# Side-chain swaps in a minibinder against an antibiotic biosynthesis monooxygenase

The target is an antibiotic biosynthesis monooxygenase from Pseudomonadota, and the sequence used here may represent one domain of the protein.

Target sequence: MSEQTARMSFISRMTVKSEKEAEFIRLAKALTEKVHAHEPDTLIYQFYRLREPHRFAVVESFTSEQAEHEHQNTEHFKALAPGLVDCLDGPYVREYLDPLEP

The site of interest spans a helical region, from target E68 to D86, and the loop and strand that follow, from G90 to R94. The binder is a 76-residue miniprotein that initially has no reliably defined position on the target.

Starting binder: MKDLEEILAKLAKRVEESGDEDLKIALGLVKFFFYQNGVAEISEEAIEKAEEKFKDSSDAVKEIVKLVKKQYKEEQ

Here is the predicted structure of the unmutated complex.
């Protein structure tokens, strides 16, 4: 197997400031739309509301670690991600995911 | 003072007072970097990594990194 086929996947969980929740959702939807339209190497990009109030997650999957780096270098990421981070109540927590093999 | 959230809160207040939209965007990018790397407390190592990450970035981003460093040293 080639090292270049290694998928990079993770879930990030976060708390959003209650007064900024509507802004967070708007920005998350806008970023997601741009990612889906422009990033063929981003296989999964989906925000979820968690069951606790003001808690959210995003699941991301890329064809490679390099693809994840390129995602962060896009103009839409640079334009939209700062606003998302501004909505957070503290840091988010990332957990890396490896697929189960058959 | 080494707590990341305390330093970021002080910088956010200064940036908002400045009215500089480029600095506001830059603060978000630097904040994302520290969060991505699991930084809870600012250290010399964290600052050095940020300086390297952003060495070719905009003047606004480099200014934010400088302000983080300045705030860290003032709290020593």
């Amino acid at each position: 197997m080639s090292e270049q086929t290694a998928r990079m996947s993770f879930i990030s969980r976060m708390t959003v400031k209650s007064e900024k929740e509507a802004e967070f959702i708007r920005l998350a939807k806008a970023l997601t739309e741009k990612v889906h339209a422009h990033e063929p190497d981003t296989l999964i990009y989906q925000f979820y509301r968690l069951r606790e109030p003001h808690r959210f997650a995003v699941v991301e999957s890329f064809t490679s670690e390099q693809a994840e780096h390129e995602h962060q270098n896009t103009e839409h990421f640079k334009a939209l991600a700062p606003g998302l981070v501004d909505c957070l109540d503290g840091p988010y927590v990332r957990e890396y995911l490896d697929p189960l093999e058959p | 003072m080494k707590d990341l959230e305390e330093i970021l809160a002080k910088l956010a207040k200064r940036v908002e007072e400045s009215g500089d939209e480029d600095l506001k965007i830059a603060l978000g990018l630097v904040k994302f970097f520290f969060y991505q790397n699991g930084v809870a407390e600012i250290s010399e190592e964290a600052i050095e990594k940020a300086e390297e990450k952003f060495k070719d970035s905009s003047d606004a981003v480099k200014e934010i990194v400088k302000l983080v460093k300045k705030q860290y040293k003032e709290e020593q």

All structures are computed models, and all binding outcomes are predictions drawn from them rather than measurements. Each step applies swaps to the reference, meaning the best binder so far, and compares the variant with it.

## Step 1: E5D+L29F

E5D+L29F is expected to weaken the complex with the target. The swaps shorten an acidic side chain in binder helix 1 and replace a leucine in helix 2 with a larger aromatic ring. Neither design docks convincingly, so contacts cannot explain the decline. The starting binder remains the reference.

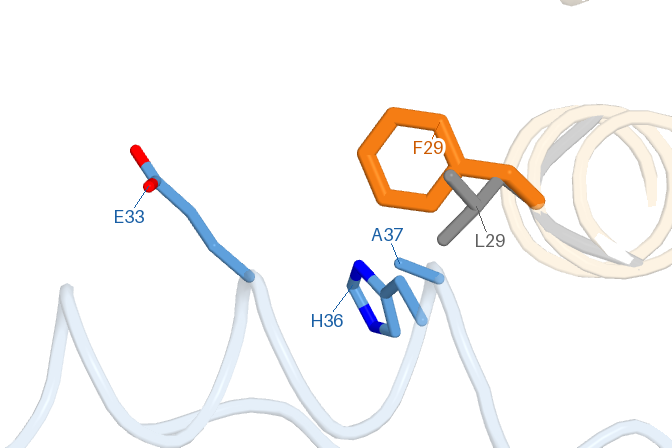
L29F near target E33, H36 and A37, with the old binder laid onto the new pose, the old side chain in gray, the new one in orange and target residues in blue. Throughout, dashed lines are the polar contacts of just the one model drawn; the discussion ignores those that don't recur across predictions.

## Step 2: E5K+L29K

Introduced into the binder, E5K+L29K lowers the predicted affinity. Position 5 reverses its charge, and position 29 trades a hydrophobic side chain for a positive one. Placement on the target is still uncertain, leaving no contacts to interpret, and both swaps are dropped.

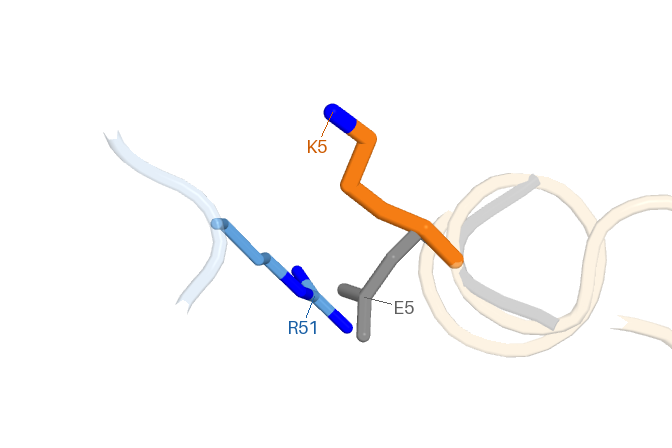
E5K beside target R51, with the old binder superimposed on the new pose.

## Step 3: I25M+G28A

Against the target, the I25M+G28A variant is predicted to perform about as well as the reference. Both swaps lie in binder helix 2. Methionine is more flexible than isoleucine, and alanine generally favors a helix more than glycine does, but together they produce no settled binding mode. The reference is unchanged.

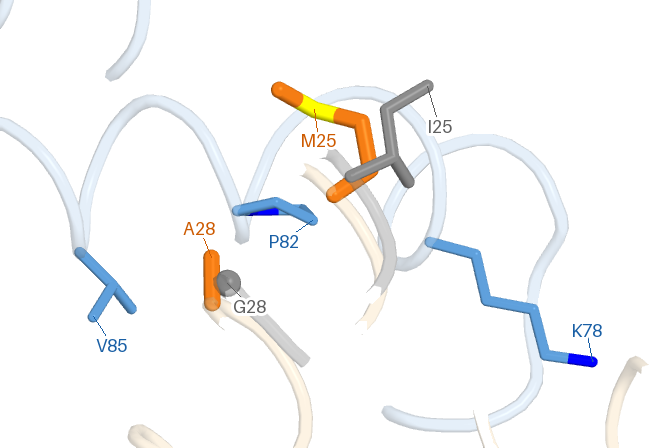
I25M+G28A with target K78, P82 and V85.

## Step 4: F32I+A40R

F32I+A40R greatly helps computed binding, and the binder now takes a well-defined position. In helix 2, binder I32 nestles against target F77, A81 and V85 and makes a backbone hydrogen bond to target Y92. Binder R40, in a loop, lies against target P91 and hydrogen-bonds to the Y92 backbone.

Isoleucine plausibly fits this hydrophobic patch better than the bulkier phenylalanine, while arginine offers reach and hydrogen-bond donors that the alanine side chain lacks. Their contributions are not separated here. Both are carried forward in the new reference.

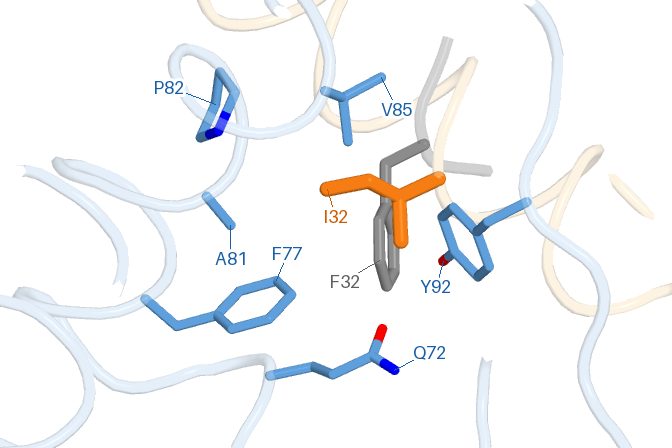
F32I among target Q72, F77, A81, P82, V85 and Y92.

## Step 5: G28Y+K31W

For G28Y+K31W, predicted binding is sharply down. In helix 2 of the reference, G28 only grazes target P82, and K31 rests against target V85. With large aromatic rings at both positions, the binder no longer docks reliably. Crowding where the helix approaches the target is a reasonable inference, although either swap could be responsible. Neither is kept.

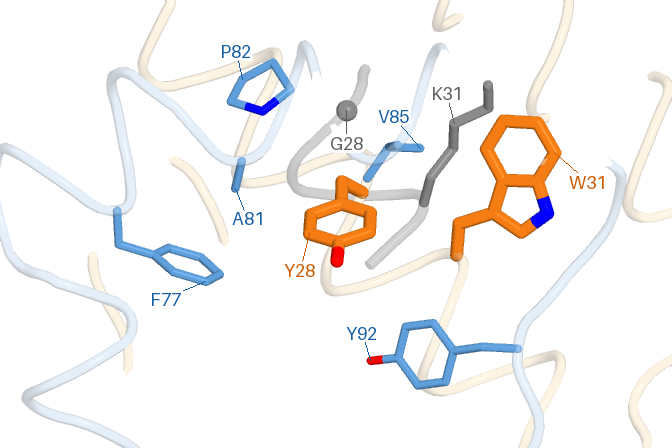
G28Y+K31W with target F77, A81, P82, V85 and Y92.

## Step 6: I32L+Q36R

Modeling suggests that with I32L+Q36R the binder loses much of its affinity. L32 still touches target F77 and V85 but gives up A81 and the backbone hydrogen bond to Y92. In the reference, Q36 of binder helix 2 hydrogen-bonds to target Q72 and R94 and lies against Y92 and R94.

R36 keeps the Q72 bond and Y92 contact and adds a salt bridge to target E68, but it brings a positive charge close to target R94. Binder R40 also loses its bond to the Y92 backbone. Repulsion and a poorer fit appear to outweigh the new salt bridge, and the reference stands.

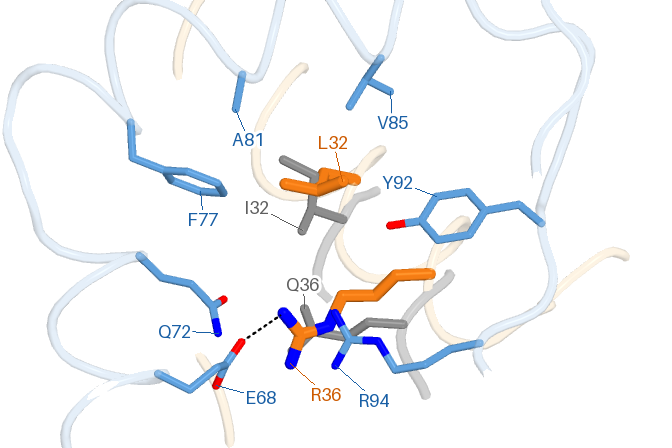
I32L+Q36R with target E68, Q72, F77, A81, V85, Y92 and R94.

## Step 7: Y35D+R40L

Y35D+R40L is expected to weaken the complex severely. Binder Y35, in helix 2, covers target V85, G90, P91 and Y92, a largely nonpolar surface that a short, charged aspartate probably suits poorly. Leucine at position 40 has no side-chain donor to replace arginine's bond to the Y92 backbone. The variant has no dependable placement and is discarded.

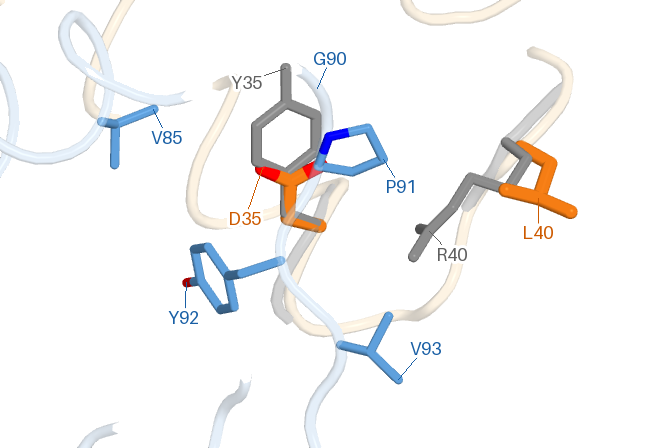
Y35D+R40L laid onto the earlier design's pose, with target V85, G90, P91, Y92 and V93.

## Step 8: I7F+I32F

Introducing I7F+I32F gives a much lower predicted affinity. Binder I7, in helix 1, has no persistent target contact, whereas I32 sits against target F77, A81 and V85. The defined binding mode disappears even though R40 is present. This fits the idea that phenylalanine suits position 32 poorly, but F7 could also disturb the binder's own fold. Both isoleucines stay.

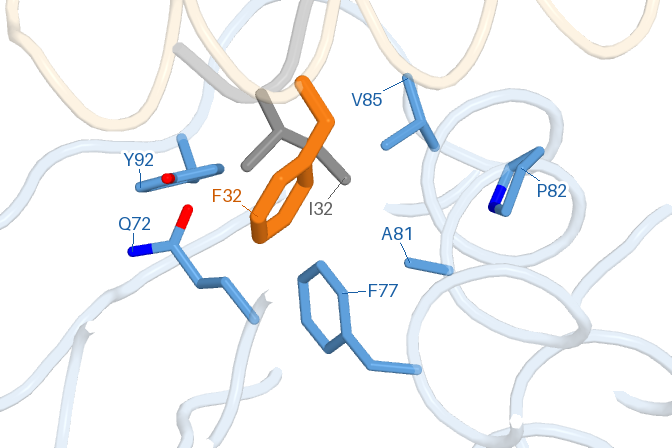
I32F among target Q72, F77, A81, P82, V85 and Y92.

## Step 9: Q36T+R40W

The Q36T+R40W variant is predicted to bind less well than the reference. T36 hydrogen-bonds to target Y92 but loses glutamine's bonds to Q72 and R94, probably because it is too short. W40 lies against target P91 and V93 without arginine's bond to the Y92 backbone, and binder Y35 loses contact with target G90. The binder stays docked, but the new contacts apparently do not make up for the old. The swaps are not retained.

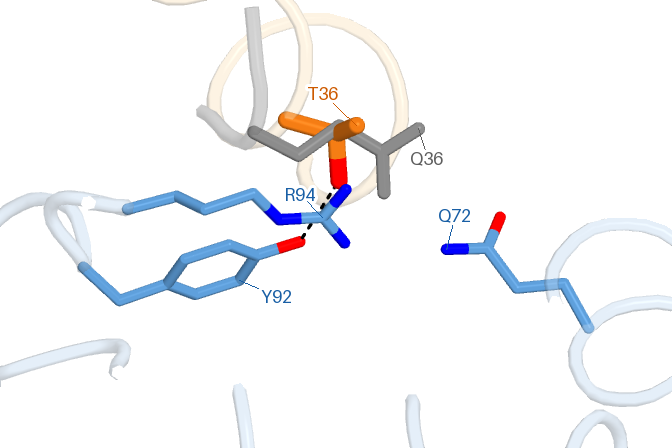
Q36T with target Q72, Y92 and R94.

## Step 10: I25M+K53Y

When evaluated in the model, I25M+K53Y helps binding. Binder I25 only brushes target K78 and P82, whereas M25 settles against A79 and P82. In helix 3, K53 has a glancing contact with target H69, and Y53 touches H69 and Q72 just as lightly.

Closer packing at position 25 may explain the gain, but neither swap is isolated. I25M brought no clear benefit in step 3, where it had a different partner swap and the binder lacked a defined position. This variant becomes the reference.

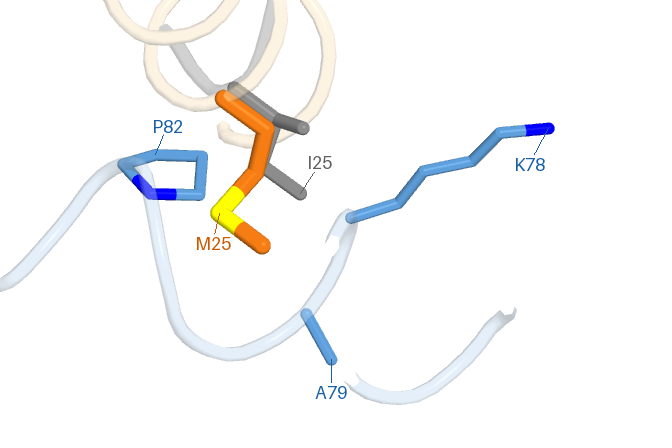
I25M with target K78, A79 and P82.

## Step 11: L29I+Y35E

The prediction for L29I+Y35E is a steep fall in binding. Binder L29 normally contacts target F77, K78 and P82, while Y35 spans V85, G90, P91 and Y92. Isoleucine branches closer to the backbone than leucine and may fit differently, and glutamate puts a charge where an aromatic ring lay. No clear binding mode survives, so the reference is kept.

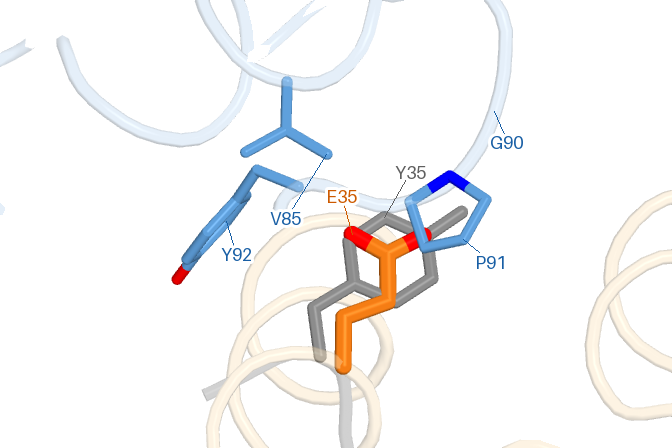
Y35E superimposed on the earlier design's pose, with target V85, G90, P91 and Y92.

## Step 12: Y35L+Q36F

Modeling indicates a large loss of affinity with Y35L+Q36F. Leucine is hydrophobic but lacks the broad, flat face that tyrosine presents to the target loop. Phenylalanine cannot reproduce the hydrogen bonds from binder Q36 to target Q72 and R94. Docking becomes uncertain, suggesting that hydrophobicity alone is insufficient at this pair of positions. Neither swap goes forward.

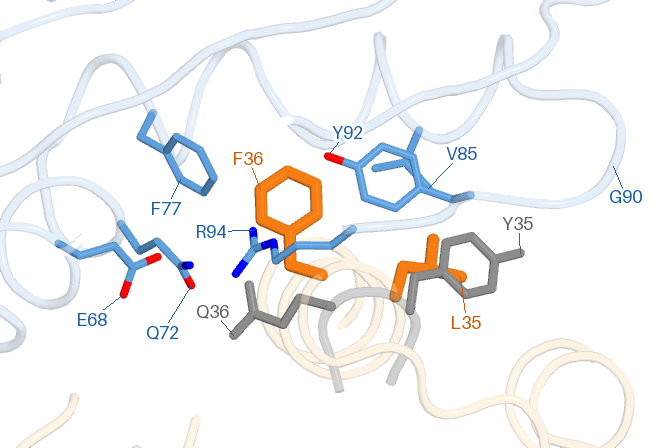
Y35L+Q36F with target E68, Q72, F77, V85, G90, Y92 and R94.

## Step 13: M25L+S57D

M25L+S57D is expected to strengthen the complex. L25 keeps methionine's contact with target P82 but gives up A79. In a binder loop, S57 has no lasting target contact, whereas D57 forms a salt bridge with target K78. Binder Y53 also now sits more fully against target H69.

The added charge pairing is a plausible source of the gain, although leucine may contribute by changing how the helix sits. Both swaps enter the reference.

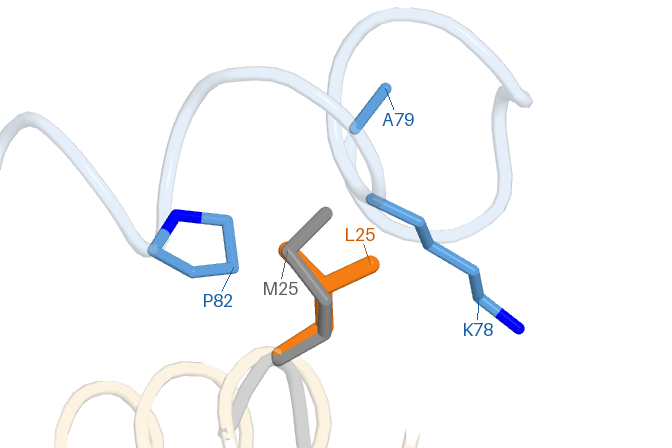
M25L with target K78, A79 and P82.

## Step 14: K31E+Y35D

Placed in the binder, K31E+Y35D severely compromises predicted affinity. K31 and Y35 both contact target V85, and Y35 extends across G90, P91 and Y92. Acidic replacements offer less nonpolar surface and may be repelled by nearby target D86. The variant cannot be placed reliably, so this reasoning rests on the old contacts. The reference holds.

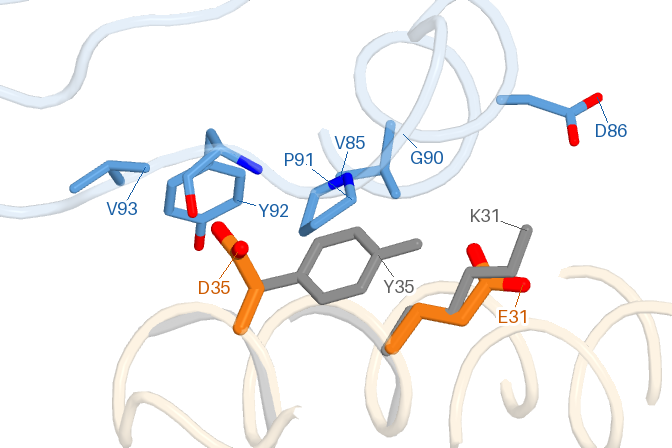
K31E+Y35D laid onto the earlier design's pose, with target V85, D86, G90, P91, Y92 and V93.

## Step 15: K31D+Y53N

Against the target, K31D+Y53N is predicted to perform far worse than the reference. The swaps remove the long lysine chain that meets target V85 and the aromatic ring that meets target H69, and the binder loses its defined position. Shorter polar side chains may fail to reach either partner, and D31 may be unfavorable near target D86. Both swaps are set aside.

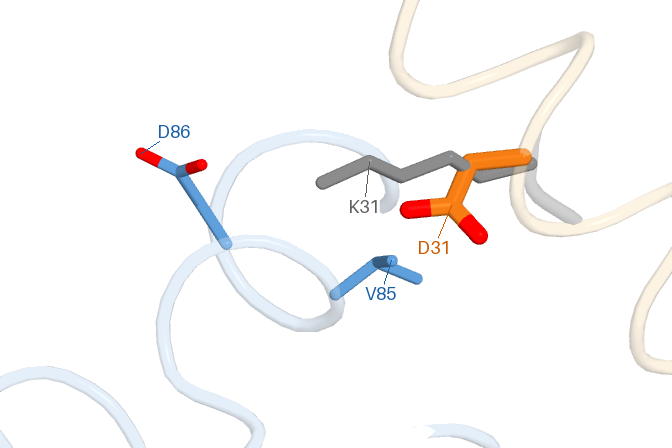
K31D overlaid on the earlier design's pose, with target V85 and D86.

## Step 16: E5S+Q36W

On evaluation, E5S+Q36W greatly hurts computed binding. In the reference, binder E5 lies against target P91, which serine may be too short to reach. Tryptophan at position 36 is probably too bulky to adopt glutamine's hydrogen-bonding arrangement with target Q72 and R94. The variant yields no trustworthy placement and is not adopted.

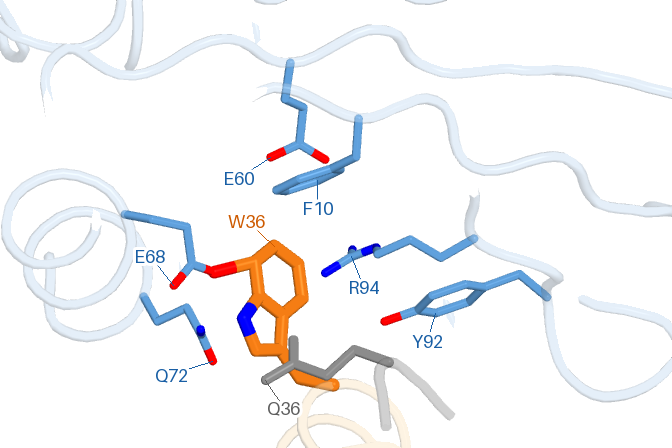
Q36W with target F10, E60, E68, Q72, Y92 and R94.

## Step 17: I32V+Q36F

With I32V+Q36F, predicted binding is far down. Valine is one carbon smaller than isoleucine and may underfill the patch formed by target F77, A81 and V85. Phenylalanine again removes the amide that bonds to target Q72 and R94. As in step 12, docking becomes unreliable, which casts suspicion on the shared Q36F without isolating it. The reference is retained.

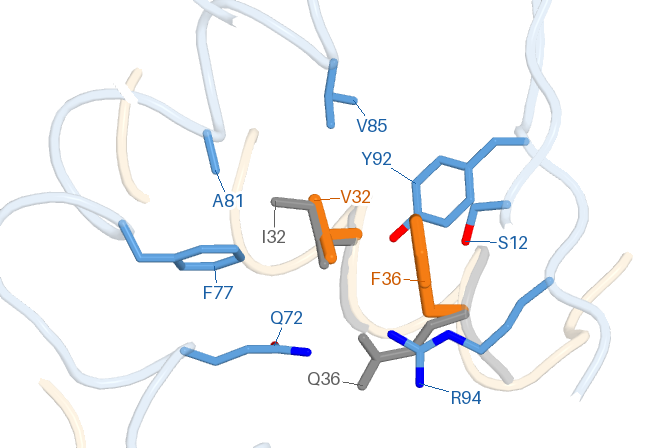
I32V+Q36F laid onto the earlier design's pose, with target S12, Q72, F77, A81, V85, Y92 and R94.

## The best design and what the target favors

The best design is the reference from step 13, which carries I25L+F32I+A40R+K53Y+S57D relative to the start. It is predicted to bind far better than the starting binder, and its interface is modeled with confidence.

Final binder: MKDLEEILAKLAKRVEESGDEDLKLALGLVKIFFYQNGVREISEEAIEKAEEYFKDDSDAVKEIVKLVKKQYKEEQ

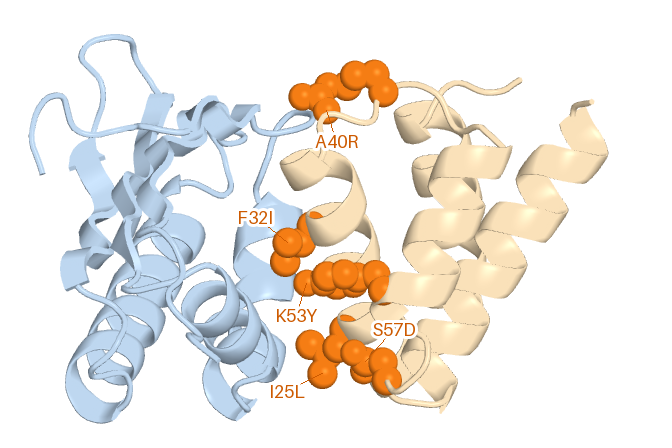
The whole final complex, with the target in pale blue, the binder in pale orange and side chains that differ from the start as orange spheres.

Because swaps come in pairs, preferences at individual positions are inferences. The predictions favor a binder whose helix 2 presents a closely fitted nonpolar face. Binder L25 meets target P82, L29 meets F77, K78 and P82, and I32 fits against F77, A81 and V85. The long chain of binder K31 also reaches V85, while the aromatic Y35 spans V85 and the G90 to Y92 loop.

Around this face, the models favor specific polar partners: a neutral amide at binder position 36 for target Q72 and R94, an arginine at 40 for P91 and the Y92 backbone, and an acid at 57 for K78. Binder Y53 and E5 add packing against target H69 and P91, respectively.

The predictions disfavor variants with acids at binder positions 31 or 35, large rings at 28 and 31 together, or phenylalanine, leucine or valine in place of I32. Every tested variant that replaces Y35, Q36 or R40 is also predicted to bind less well, so the models favor preserving these central contacts and adding complementary ones around them.